A Minibinder Against a Helical Face of Kinesin Light Chain

The surface the binder covers runs along one helix of kinesin light chain from Pleosporales and into the turn beyond it. Leucine and valine side chains form a greasy stripe, bordered by polar and charged groups. The starting binder, 92 residues long, meets it mainly with its fourth helix, helped by the first and third. Every structure and outcome here is a computed prediction, not a laboratory measurement.

The target, possibly one domain of the protein: MANLASTYRNQGRLKESEELEVQVMETSKRVLTNEHPDTLTSMANLAFTLQSQARHEEALALMERCFQLRELVLGKQHPNTQSSLNTLSDWRAECE

The starting binder: SNRNLAAAFFSLLKTFGGFDDPPEKILKKMKEKMKAVIEKNVKDEAERARLLKAIDEKLDAAFEANKDKFESGLKPQAVTELIVLQAAIALN

Each step edits the best design so far, called the parent. Edited positions always belong to the binder.

Step 1 is L85V, in helix 4, where the leucine rests against the target's Q23 and V24. The variant ranks lower, and no reliable placement emerges for it. Valine is shorter and less comfortable in a helix, and either property could matter.

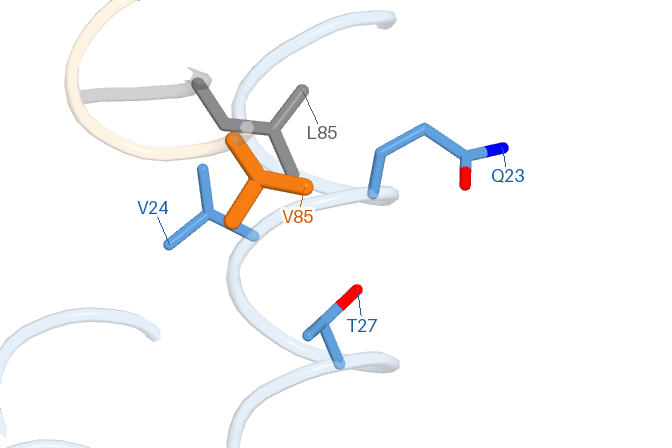
L85V beside target Q23, V24 and T27, with the old side chain gray, the new one orange and target residues blue. The close-ups each come from a single predicted structure, whose polar contacts are dashed; only those that persist from model to model count as bonds in the text.

Step 2, F19P, changes a loop residue with no consistent target contact. Predicted binding is improved, and this becomes the parent. Proline also stays clear of the target, but binder L85 gains target T27, while binder R3 and F10 lose target E16 and L20, respectively. A stiffer loop may act indirectly; the contacts do not settle it.

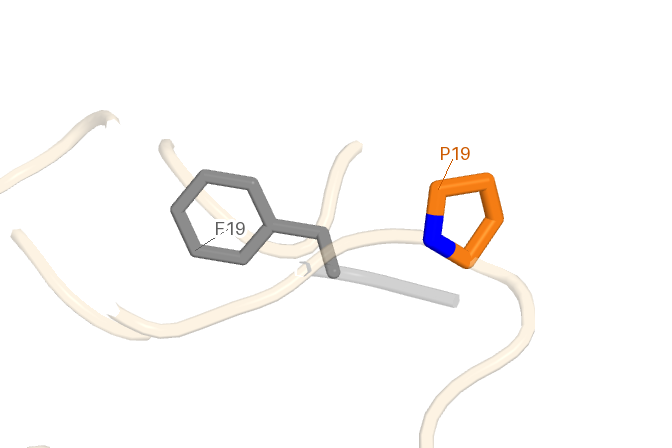
F19P, with the old binder laid onto the new pose and no target residue near enough to draw.

Step 3 tries L85V where the leucine now spans target Q23, V24 and T27. The edit is expected to reduce affinity and is dropped. Valine keeps Q23 and V24 but misses T27, plausibly for lack of reach. New contacts from binder R3 to target E19 and binder L82 to target V31 do not compensate.

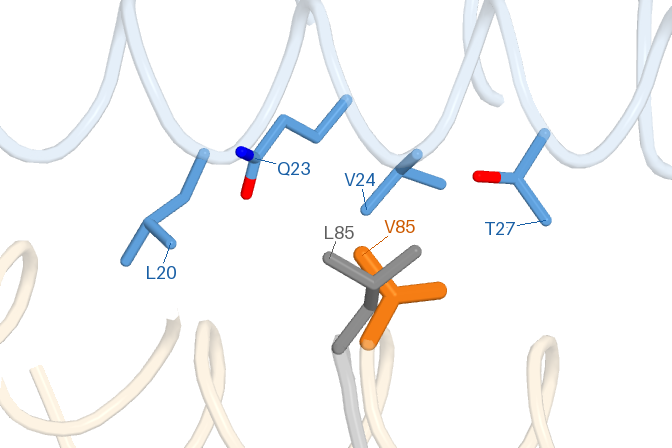
L85V with target L20, Q23, V24 and T27.

In step 4, A6I replaces a helix 1 alanine that only grazes target L20. The design ranks higher and becomes the parent. Isoleucine settles against L20, probably burying nonpolar surface that a methyl group leaves exposed.

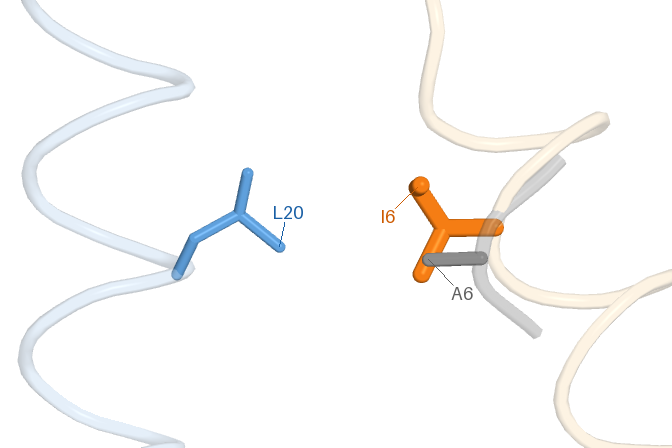
A6I beside target L20.

Step 5 makes L85V in this parent, whose leucine still covers target Q23, V24 and T27. Predicted binding is greatly reduced. Valine loses Q23; binder A88 leaves target L20, and binder N92 trades its hydrogen bond to target S17 for contact with L20. Although binder L82 gains target V31, helix 4 seems to sit less well with this edit alone.

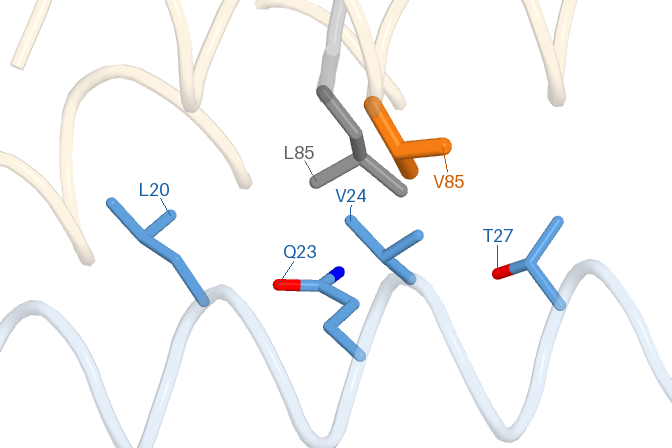
L85V among target L20, Q23, V24 and T27.

Step 6 is E81D. This helix 4 glutamate lies against target T27 and forms a salt bridge with target R30. The variant ranks far lower and has no dependable pose. Aspartate keeps the charge but is one methylene shorter, so reach or helix stability probably matters too.

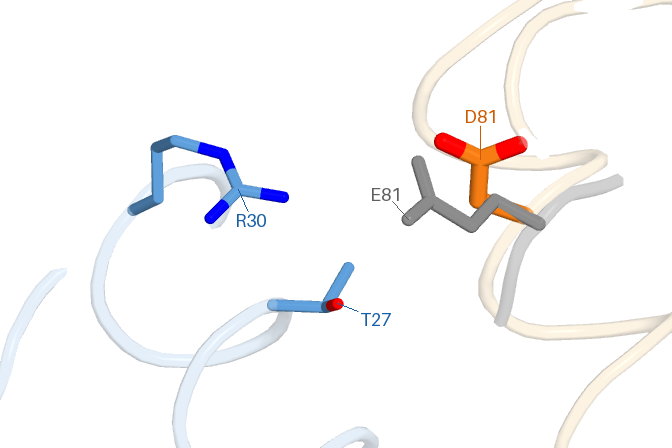
E81D with target T27 and R30.

Step 7, K69E, alters a helix 3 lysine that leans on target L32 and pairs with target D38. The edit is expected to reduce affinity sharply, and the binder cannot be placed with confidence. The likely cause is an acid facing an acid where opposite charges once met.

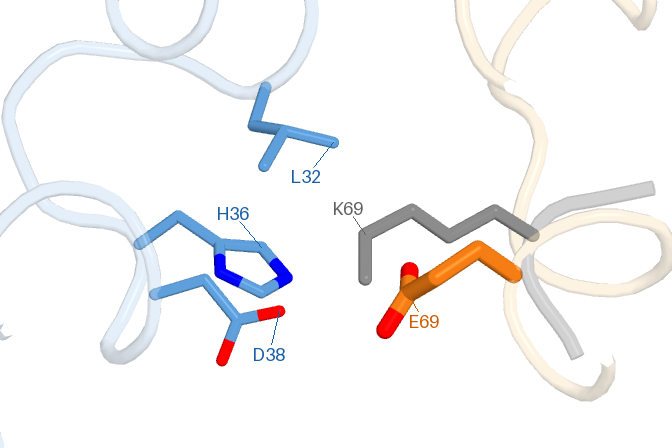
K69E near target L32, H36 and D38, with the variant laid onto the earlier pose.

Step 8 combines K69E with S1N. The lysine meets target L32 and D38, and the terminal serine hydrogen-bonds to target E16. Predicted binding is greatly reduced, and the pose is uncertain. Since K69E does as much alone, little can be learned about S1N.

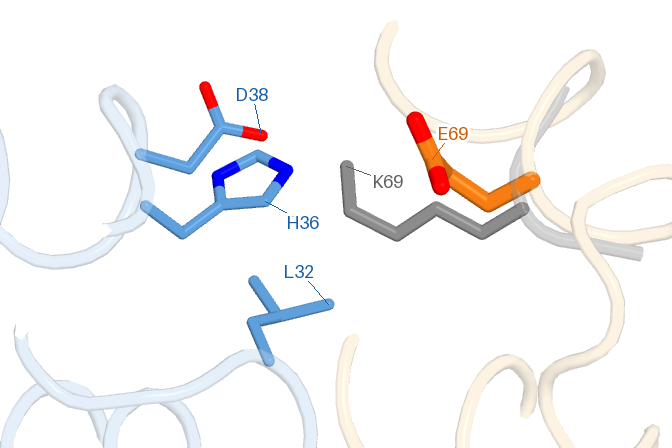
K69E laid onto the earlier pose, alongside target L32, H36 and D38.

Step 9 brings together F10M, L85V and I89F. In helix 1, F10 brushes target Q23; in helix 4, L85 covers target Q23, V24 and T27, and I89 meets target L20 and E21. The combination ranks higher, and all three edits enter the parent. M10 still brushes Q23, V85 holds all the leucine's partners, and F89 adds target S17. Binder L82 gains target S28 and V31, while A88 and N92 shift as in step 5. The larger ring one turn away may complement the smaller valine, though no edit can be credited separately.

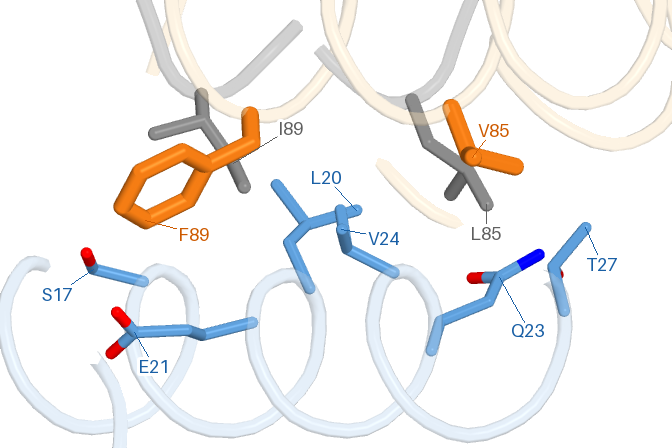
L85V and I89F with target S17, L20, E21, Q23, V24 and T27.

Step 10, L51K, changes a helix 3 residue with no lasting target contact. Predicted binding is unchanged, and the parent stays. Lysine also lies outside the interface, which probably explains the indifference.

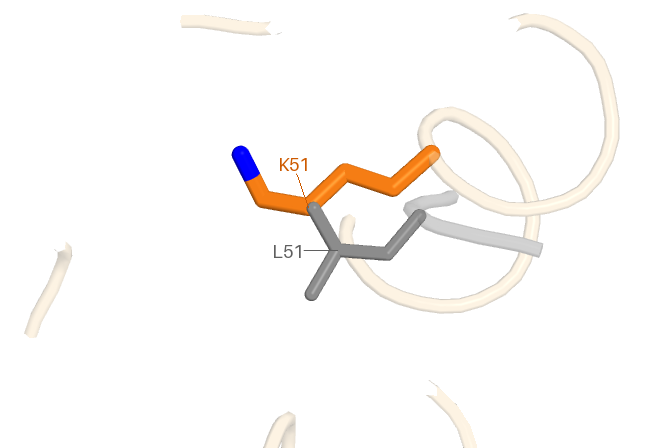
L51K, with no target residue close enough to show.

Step 11 is R3H, in helix 1, where the arginine forms a salt bridge with target E19. The variant ranks about level and is not kept. Histidine hydrogen-bonds to the same glutamate, suggesting that this peripheral site does not need a full charge.

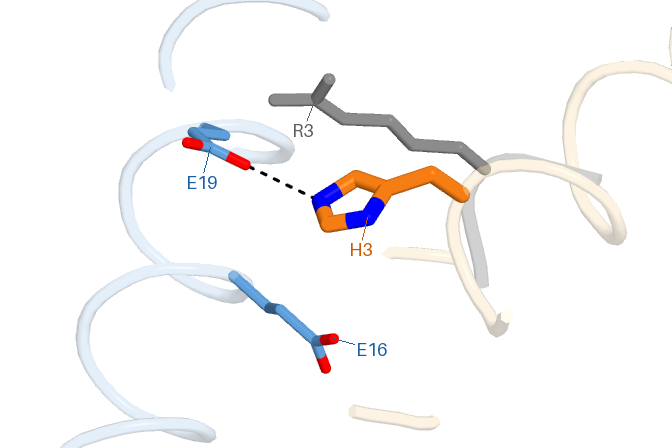
R3H with target E16 and E19.

Step 12 joins L74M, A88L and F89Y. Loop residue L74 touches target V31, A88 skims target L20, and F89 lies across target S17, L20 and E21. Together they are expected to reduce affinity greatly. M74 adds target L32, L88 still only skims L20, and Y89 hydrogen-bonds to E21 but loses S17. The hydroxyl may pull the ring from its seat, but the other edits could share responsibility.

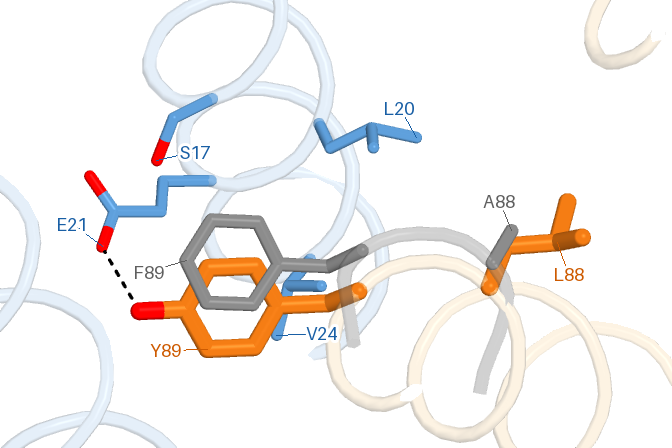
F89Y and A88L with target S17, L20, E21 and V24.

Step 13 makes M10E, A78G and F89Y. M10 grazes target Q23, A78 in helix 4 sits against target V31, and F89 covers target S17, L20 and E21. This design ranks far lower. E10 hydrogen-bonds to Q23, G78 nearly loses V31, and Y89 behaves as before. Tyrosine is a recurring suspect, although glycine also removes a methyl group and may loosen the helix.

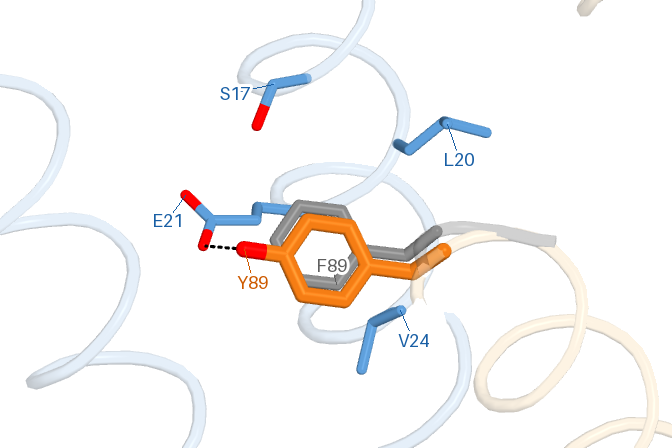
F89Y with target S17, L20, E21 and V24.

Step 14 pairs R3Y with N92S. R3 forms its salt bridge with target E19, while the terminal N92 touches target L20 and hydrogen-bonds to the backbone of target R13. The pair is expected to enhance affinity and is carried forward. Y3 makes only glancing contact with E19, S92 nestles against target S17 and hydrogen-bonds to it, and binder F89 gains target V24. The small serine may let the helix end sit closer, but neither edit is isolated.

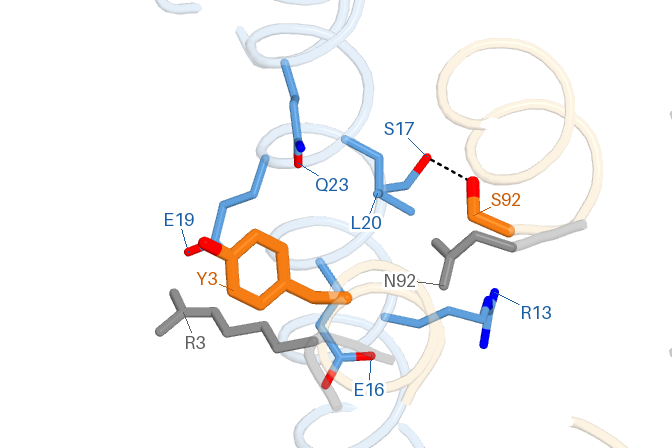
N92S and R3Y with target R13, E16, S17, E19, L20 and Q23.

Step 15, S92Y, replaces the serine that touches and hydrogen-bonds to target S17. Predicted binding is greatly reduced. Tyrosine gives up S17 and lies against target L20, apparently too bulky to present its hydroxyl in the same place.

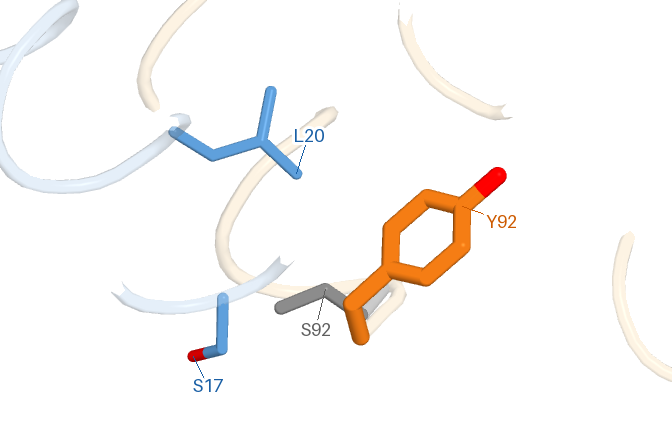
S92Y with target S17 and L20.

Step 16 combines S1Y and L82F. S1 just brushes target E16, whereas L82 in helix 4 contacts target T27, S28, V31 and L32. The variant ranks far lower. Its pose changes: F82 retains only V31 and L32, and Y1 touches target T41 and hydrogen-bonds to target D38. The ring at 82 may be too large for its niche, though Y1 could also drive the move.

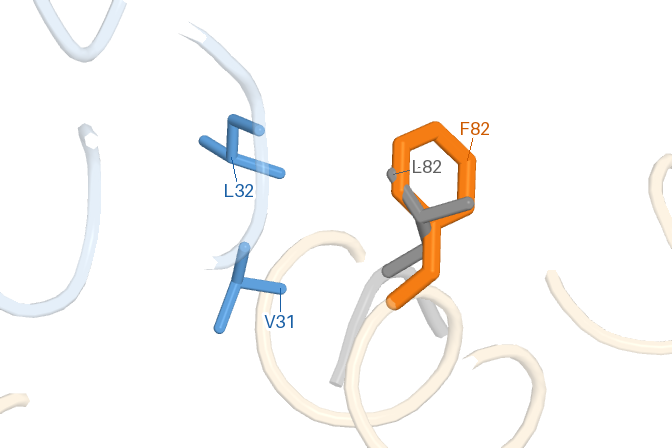
L82F with target V31 and L32, the old binder laid onto the new pose.

The best design comes from step 14 and carries R3Y, A6I, F10M, F19P, L85V, I89F and N92S. It ranks far higher than the start, with a confidently predicted interface.

Its sequence: SNYNLIAAFMSLLKTFGGPDDPPEKILKKMKEKMKAVIEKNVKDEAERARLLKAIDEKLDAAFEANKDKFESGLKPQAVTELIVVQAAFALS

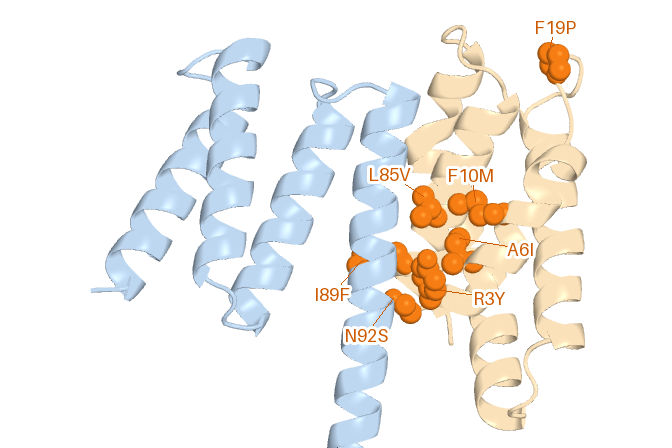
The final complex, with the target pale blue, the binder pale orange and side chains that differ from the start as orange spheres.

The predictions favor a closely fitted nonpolar cover for the target's L20, V24, V31 and L32. Binder I6 and F89 meet L20, and V85, Q86 and F89 surround V24. L74, A78 and L82 gather around V31, with L82 also reaching L32. Fit appears to depend on neighbors: leucine is preferred at 85 in single edits, and valine succeeds only in the company of M10 and F89.

Around this stripe, the predictions favor lysine at binder position 69 for target D38, glutamate at 81 for target R30, and a small polar residue at 92 near target S17. Positions 3 and 51 appear tolerant, and proline suits the loop at 19. They disfavor reversing the charge at 69, shortening the acid at 81 and placing tyrosine at 92. Tyrosine at 89, glycine at 78 and phenylalanine at 82 also merit caution, though each is seen only alongside other edits.